# Side-chain swaps in a minibinder against UDP-glucose 4-epimerase

The target is a bacterial UDP-glucose 4-epimerase, the enzyme that interconverts UDP-glucose and UDP-galactose, and the sequence used covers part of it.

Target sequence: MRVLVTGGSGYIGSHTCVQLLQNGHDVIILDNLCNSKRSVLPVIERLGGKHPTFVEGDIRNEALMTEILHDHAIDTVIHFAGLKAVGESVQKPLEYYDNNVNGTLRLISAMRAANVKKLYF

The site combines a helical face with a neighboring sheet. The helical part runs from the target's Pro93 to Arg112 and exposes hydrophobic side chains, including Leu94, Tyr97, Val101, Leu105 and Ile108, among polar ones such as Thr104 and Arg106. The sheet offers a strand from Lys118 to Phe121.

Starting binder, 91 residues: QNLVMFELDGSPKSVILAVLYQFIRMLLDDEDDDYDDDELEKIVDTFVKIMKKNGYSLSDEVIEALKEFAKNRKKKNAGKYIEKIIKLVEQ

In silico complex, binder last:
Amino acid sequence: MRVLVTGGSGYIGSHTCVQLLQNGHDVIILDNLCNSKRSVLPVIERLGGKHPTFVEGDIRNEALMTEILHDHAIDTVIHFAGLKAVGESVQKPLEYYDNNVNGTLRLISAMRAANVKKLYF
Amino acid sequence: QNLVMFELDGSPKSVILAVLYQFIRMLLDDEDDDYDDDELEKIVDTFVKIMKKNGYSLSDEVIEALKEFAKNRKKKNAGKYIEKIIKLVEQ
């Protein structure tokens, strides 16, 4: 499979990426690095035994998402991305939910444009 | 971690169900404790109202995933809210 993992350098996403790589899948990691660091990428590769492609970006950028889905021939999306960085500095969770729901809708719109139908949460 | 697949068939239903599932999980996430029980109840009631208004139902796969998610929550009422959602959506 060719799998796009949003938030794939985060705590939960990185474990999933390792398992996918260990099973011989092609992994494209999308992360905006708000709650993760690039330094996790060599660890994912070492543990997975295969190189993941990394794209720094935001799921709210629909054009970027469509391009990634098409150019990498993605067949499956696993969506872990969220805007938890806002939660540490914000006392009201409304902005957190708005950004995450909007991001998911942008991702789904890009998936439709690229004819990618499989979404995992 | 138990992943749930949503097949996006281009219908508004498929999108709304996926988004509602994500939102329910975010709302009941242990890292999100910004809502008290009264606020959570109102939000859950709103979700049930939306589901009923549109005639949407949850698949057995989604229901089981929500039940499993609730078991693993430290929030004492997560199971209660998920059972409420399931019962009201199922009629």

The binder pairs its first strand with that target strand and lays its first helix against the helical face. Every structure and outcome here comes from computation, and none is a laboratory measurement. Each mutant is built on and compared with the reference, meaning the best design so far.

## Glu7 to Asp

Following the swap of Glu7 to Asp, the complex is predicted to be less stable. Glu7, on the binder's first strand, only grazes the target's Lys117. Aspartate keeps the charge but is shorter and generally less suited to strands, which may matter here. The mutant yields no trustworthy pose, however, so no particular contact can be blamed.

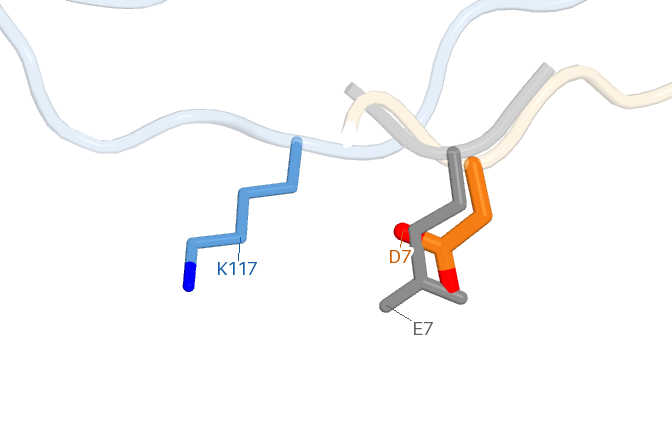
Glu7 to Asp beside the target's Lys117, with the old side chain in gray, the new one in orange and target residues in blue. Each close-up shows one of several predicted models, with close polar atoms joined by dashes; only those that persist from model to model count as bonds in the text.

## Phe23 to Met

After Phe23 is changed to Met, the modelled binder holds on about as tightly as the reference. In the first helix, Phe23 rests against the target's Tyr97, whereas methionine merely brushes Val101. The binder's Gln22 gains a hydrogen bond to the backbone of the target's Asn100, which may offset the lost aromatic contact.

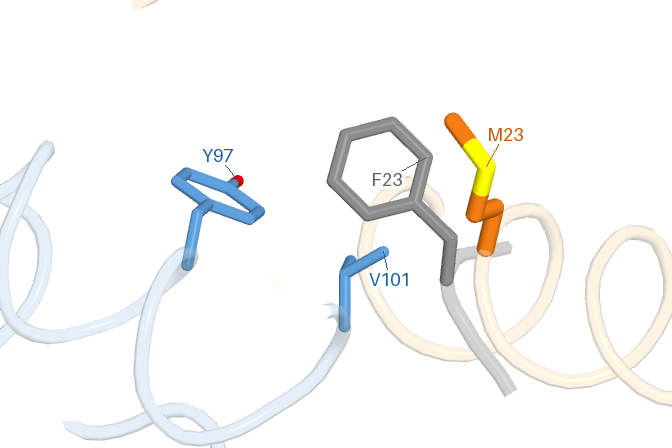
Phe23 to Met, with the target's Tyr97 and Val101.

## Leu8 to Trp

Swapping Leu8 to Trp modifies the loop after the first strand, and predicted affinity rises sharply. Leucine nestles among the target's Ile108, Met111, Lys117 and Leu119, with a backbone hydrogen bond to Lys117. Tryptophan keeps all of this and also reaches Arg112.

Elsewhere, the binder's Glu7 settles against the target's Lys117 and Lys118, and its Leu27 meets Tyr97 as its Tyr35 leaves that ring. The gain may owe as much to these adjustments as to the larger side chain. This mutant becomes the reference.

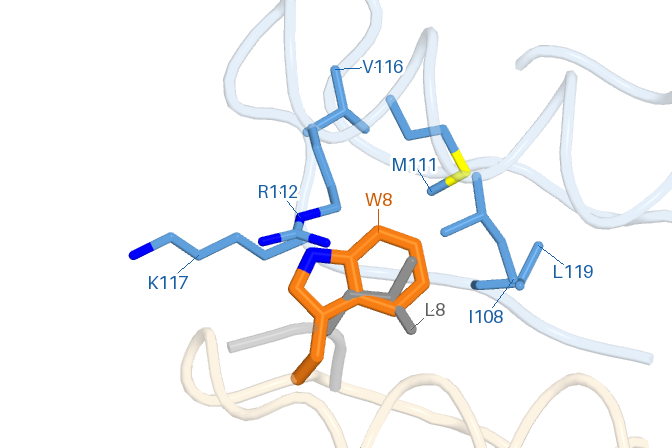
Leu8 to Trp among the target's Ile108, Met111, Arg112, Lys117 and Leu119.

## Met26 to Ile

Met26 to Ile is worth a look, because it doesn't move predicted binding. Both side chains reach from the first helix to the target's Tyr96, Tyr97 and Asn100, so a branched hydrophobic residue can apparently do the same job. The binder's Lys42 also comes against the target's Leu94, without evident benefit. Met26 stays.

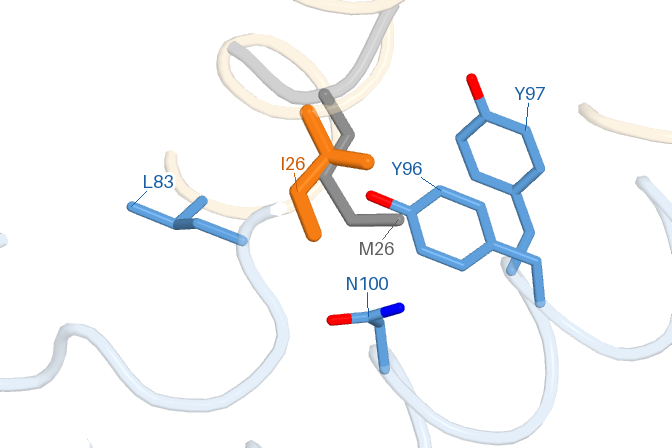
Met26 to Ile, with the target's Tyr96, Tyr97 and Asn100.

## Tyr21 to Met and Ile43 to Ser

As a result of swapping Tyr21 to Met and Ile43 to Ser, computed affinity decreases. Position 21, in the first helix, still touches the target's Phe121. In the second helix, Ile43 spans the target's Leu94 and Tyr97, but the small, polar serine reaches only Leu94. The binder's Met26 also loses Tyr96, while its Phe23 gains Val101. Thinner cover over the target's tyrosines is a plausible cause, though neither swap is tested alone.

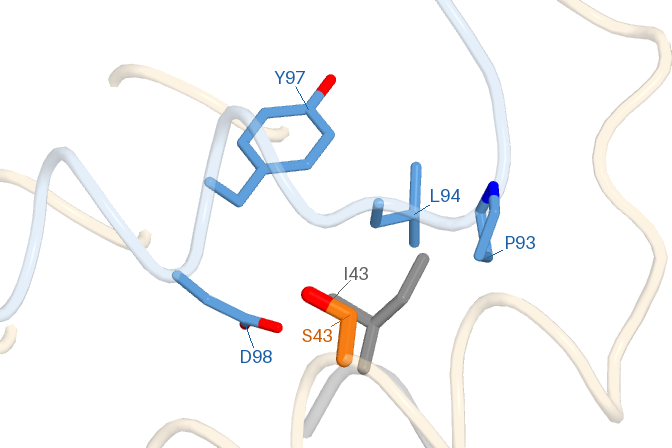
Ile43 to Ser, with the target's Leu94 and Tyr97.

## Gly10 to Ser

With Gly10 changed to Ser, the modelled complex is equally stable. Either residue at this binder loop position just skims the target's Arg112. The added hydroxyl finds no partner on the target, and the reference is unchanged.

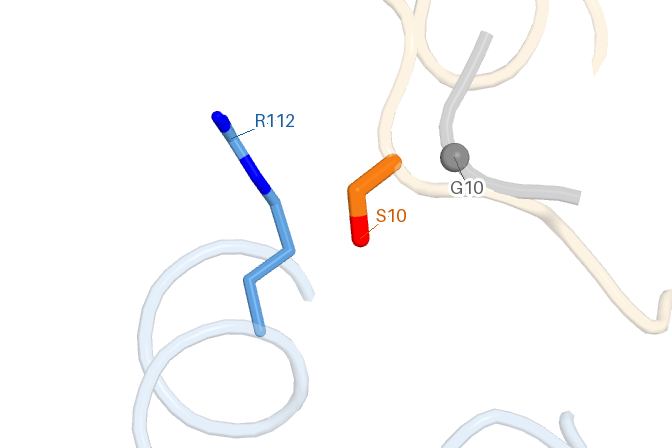
Gly10 to Ser near the target's Arg112.

## Asp33 to Leu and Lys42 to Glu

After Asp33 goes to Leu and Lys42 to Glu, the binder is predicted to hold on more tightly than the reference. Asp33, in a loop, lightly touches the target's Val90, and leucine there makes no lasting contact. In the second helix, Lys42 only grazes the target's Leu94, whereas glutamate lies against it, presumably through its methylene groups. The binder's Trp8 also gains a hydrogen bond to the backbone of the target's Val116.

These modest changes do not show which swap is responsible. Both are carried forward in the new reference.

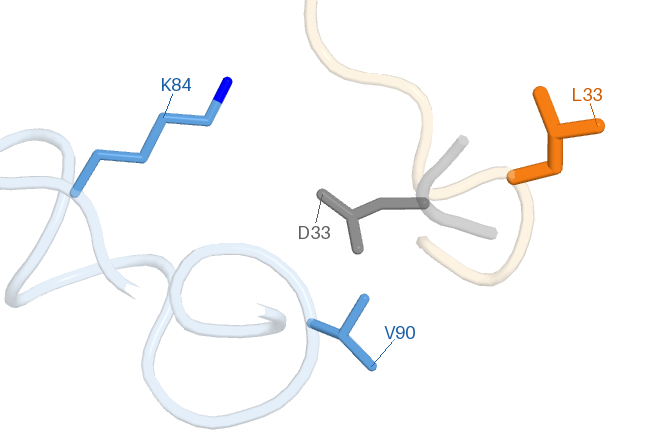
Asp33 to Leu, with the target's Lys84 and Val90.

## Met26 to Leu

When Met26 is swapped to Leu, predicted affinity falls. Leucine keeps the target's Tyr97 and Asn100 but misses Tyr96, which both methionine and isoleucine reach. The hydrogen bond from the binder's Trp8 to Val116 goes too. These losses seem to outweigh new contacts between the binder's Ala18 and the target's Phe121, and a salt bridge from the binder's Asp30 to the target's Lys84.

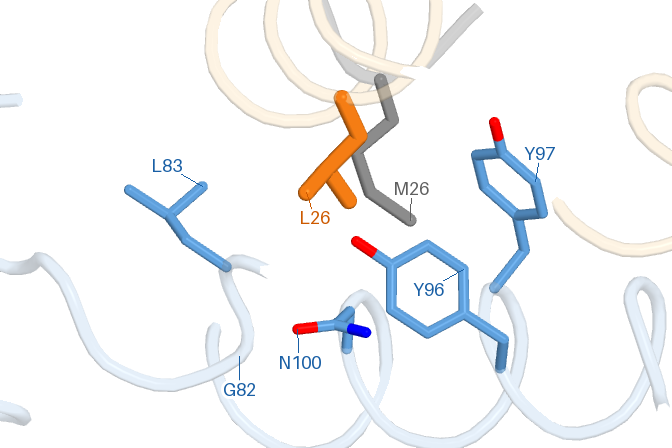
Met26 to Leu, with the target's Tyr96, Tyr97 and Asn100.

## Phe23 to Tyr and Asn54 to Arg

The pairing of Phe23 to Tyr with Asn54 to Arg deserves attention, because it severely impairs predicted binding. Tyr23 keeps the target's Tyr97 and adds Val101. Asn54, in the second helix, lies against the target's Leu105 and hydrogen-bonds to Arg106. Arginine retains Leu105 but replaces that bond with a positive charge beside another positive charge. The binder's Ile50 also loses the target's Asn102. Repulsion is the likeliest explanation, although a cost from Tyr23 cannot be excluded.

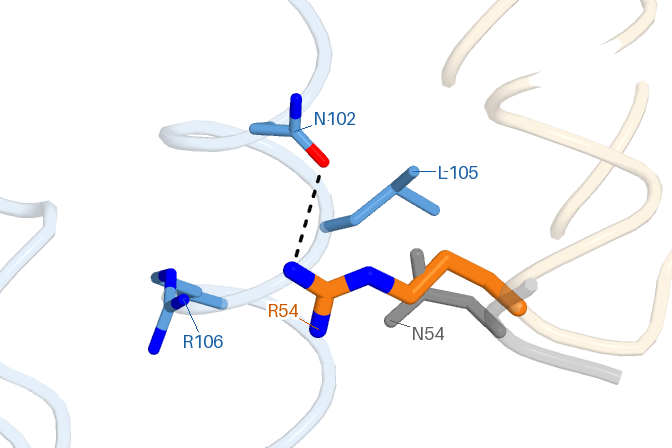
Asn54 to Arg, with the target's Asn102, Leu105 and Arg106.

## Arg25 to Ile

As a result of changing Arg25 to Ile, expected affinity decreases. Both residues make only glancing contact from the first helix with the target's Phe121. The distant hydrogen bond between the binder's Trp8 and the target's Val116 disappears, but the local contacts do not explain the result.

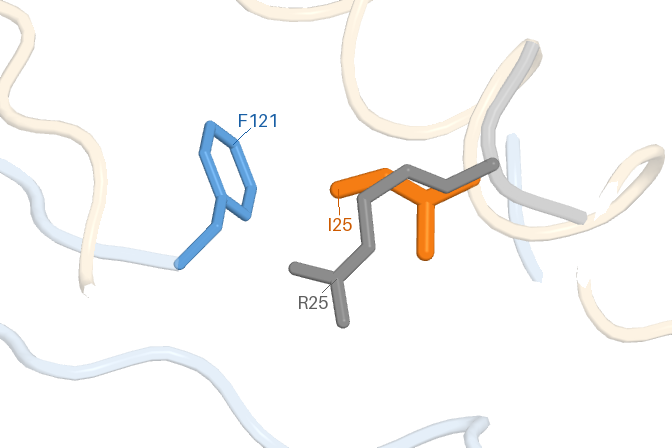
Arg25 to Ile beside the target's Phe121.

## Trp8 to Leu

Following the swap of Trp8 back to Leu, the complex is predicted to be more stable. Leucine keeps the contacts with the target's Ile108, Met111, Lys117 and Leu119, and the backbone bond to Lys117. The bond to Val116 is lost, as are the contacts of the binder's Glu7 with Lys117 and Lys118.

Nothing in these contacts accounts for the gain. The binder now carries Leu33 and Glu42, so the preference at position 8 may depend on the rest of the sequence. This mutant becomes the reference.

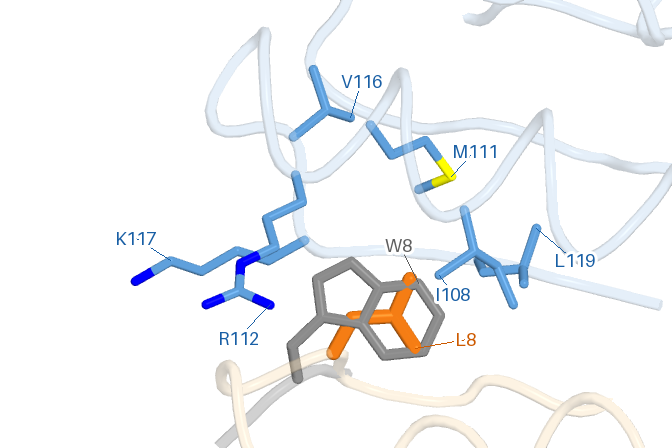
Trp8 to Leu among the target's Ile108, Met111, Val116, Lys117 and Leu119.

## Phe6 to Leu

After Phe6 is changed to Leu, the modelled binder holds on more loosely than the reference. This strand position keeps its backbone bond to the target's Leu119 and its contact with Phe121. However, the binder's Leu8 slips off Leu119, and its Gln22 trades the hydrogen bond to Thr104 for contact with the target's His79 and a bond to the Ala81 backbone. Its Glu7 regains Lys117. The larger aromatic ring may help hold these neighbors in place.

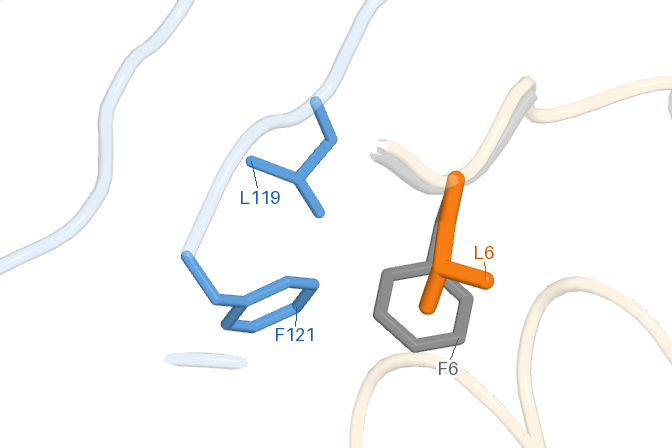
Phe6 to Leu, with the target's Leu119 and Phe121.

## Gln22 to Asn

Swapping Gln22 to Asn shortens a side chain in the first helix, and predicted affinity falls. Glutamine lies against the target's Thr104 and Phe121 and hydrogen-bonds to Thr104. Asparagine retains only Phe121, suggesting that its amide reaches the threonine less easily. The binder's Arg25 moves onto Phe121, while its Ile43 loses Leu94.

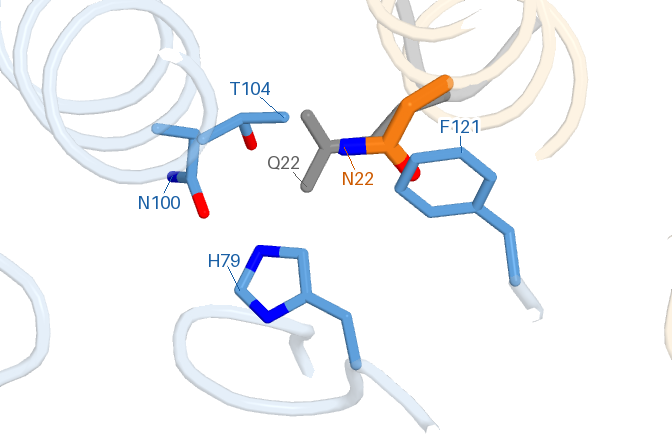
Gln22 to Asn, with the target's Thr104 and Phe121.

## Ile50 to Gly

Ile50 to Gly is instructive, because it leaves predicted binding about where it was. From the second helix, Ile50 covers the target's Asp98, Val101 and Asn102, while glycine just skims Val101, Asn102 and Leu105. Other binder residues may compensate: Met51 meets Val101, Met26 gains a backbone hydrogen bond to Tyr97, and Ile43 shifts from Leu94 to Pro93. Ile50 stays.

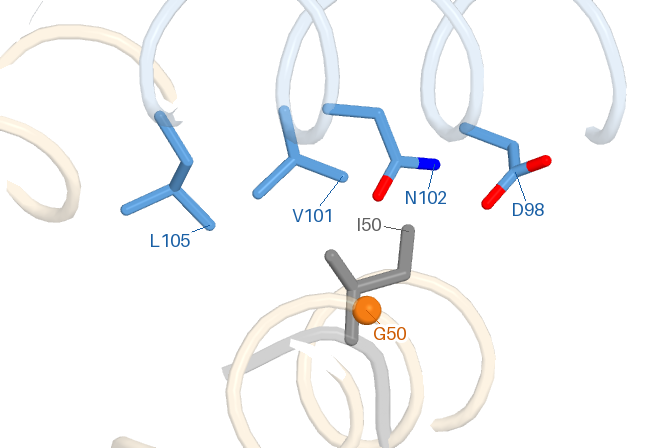
Ile50 to Gly, with the target's Asp98, Val101, Asn102 and Leu105.

## Gln22 to Asn and Ala78 to Val

As a result of swapping Gln22 to Asn and Ala78 to Val, computed affinity holds. This time Asn22 makes the hydrogen bond to the target's Thr104, though it nestles only against Phe121, which the binder's Arg25 again joins. Position 78, in the binder's fourth helix, has no lasting target contact with either residue.

Since Asn22 alone fares worse, Val78 appears to compensate indirectly, perhaps by helping preserve the Thr104 bond. Neither swap is kept.

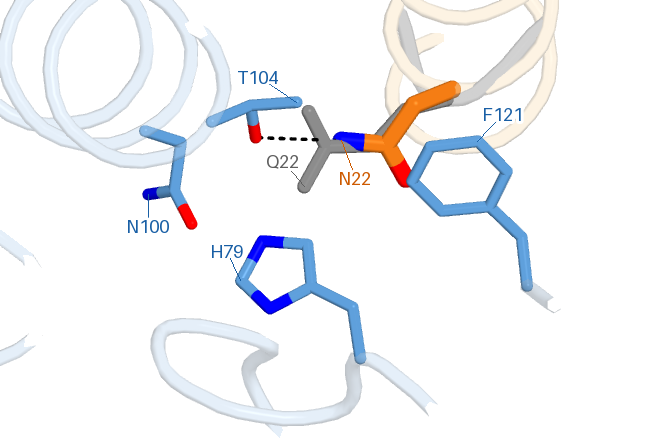
Gln22 to Asn in the mutant that also carries Val78, with the target's Thr104 and Phe121.

## Leu8 to Phe and Met26 to Leu

Following the swaps of Leu8 to Phe and Met26 to Leu, the modelled complex is equally stable. Phe8 reproduces leucine's contacts with the target's Ile108, Met111, Lys117 and Leu119. Leu26 now reaches Tyr96 as well as Tyr97 and Asn100, and adds a backbone bond to Tyr97. The binder's Leu3 gains Phe121, and its Glu7 gains Lys117 and Lys118.

Keeping Tyr96 may be why Leu26 is tolerated here, though a compensating effect of Phe8 is also possible. The reference stands.

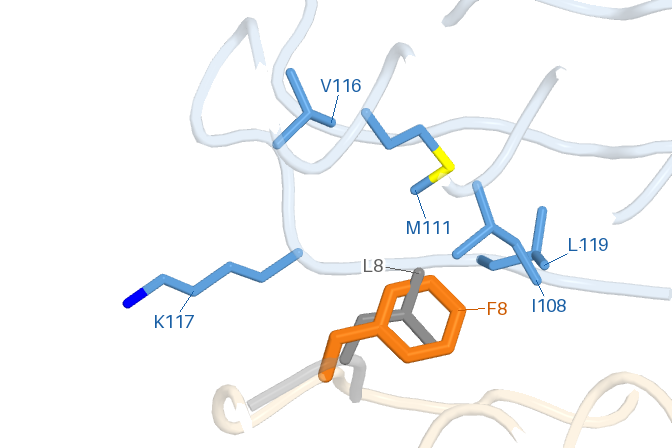
Leu8 to Phe among the target's Ile108, Met111, Lys117 and Leu119.

## Ala18 to Glu

After Ala18 is changed to Glu, the binder is predicted to hold on far more loosely than the reference. Ala18, in the first helix, lightly touches the target's Leu119 and Phe121. Glutamate grazes Ile108 and Phe121, and the binder's Leu3 shifts from the target's Ile78 to Phe121. The probable cost is a larger, charged side chain in a hydrophobic space with no partner for its carboxylate.

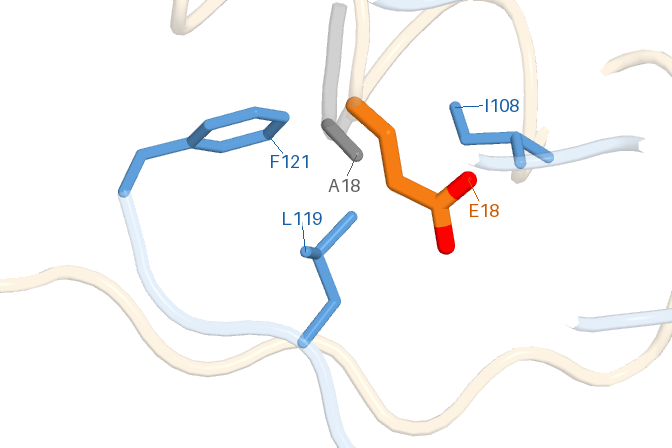
Ala18 to Glu, with the target's Ile108, Leu119 and Phe121.

## The resulting design

The best design overall is the one produced by returning Trp8 to Leu.

Final sequence: QNLVMFELDGSPKSVILAVLYQFIRMLLDDEDLDYDDDELEEIVDTFVKIMKKNGYSLSDEVIEALKEFAKNRKKKNAGKYIEKIIKLVEQ

It differs from the start only by Asp33 to Leu and Lys42 to Glu. Even so, its predicted binding is far better, and its interface is modelled with confidence.

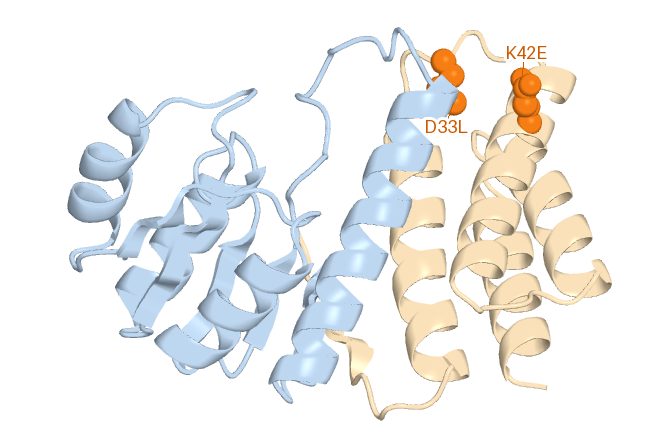
The final complex, with the target in pale blue, the binder in pale orange and the side chains that differ from the start as orange spheres.

## What this target wants from a binder

The predictions favor a paired strand backed by hydrophobic helical contacts. The binder's Val4, Phe6 and Leu8 bond through their backbones to the target's Phe121, Leu119 and Lys117. Phenylalanine is preferred to leucine at position 6, and glutamate to aspartate at 7. Position 8 suits a sizeable hydrophobic residue against Ile108 and Met111, with the best choice depending on the rest of the binder.

In the first helix, the models favor a small, uncharged residue at 18, an amide at 22 that reaches the target's Thr104, and a hydrophobic residue at 26 that covers Tyr96 as well as Tyr97. In the second, they favor keeping Ile43 over Leu94 and Tyr97, and neutral Asn54 beside Arg106, although the evidence for both comes from paired swaps. Glu42 and the loop residue Leu33 are likewise supported only together. Positions 10 and 50 tolerate the changes tried, as does 23 with methionine.

The predictions argue most strongly against a negative charge at 18 and, less certainly, a positive charge facing the target's Arg106. They also disfavor isoleucine at 25, for reasons the contacts leave open.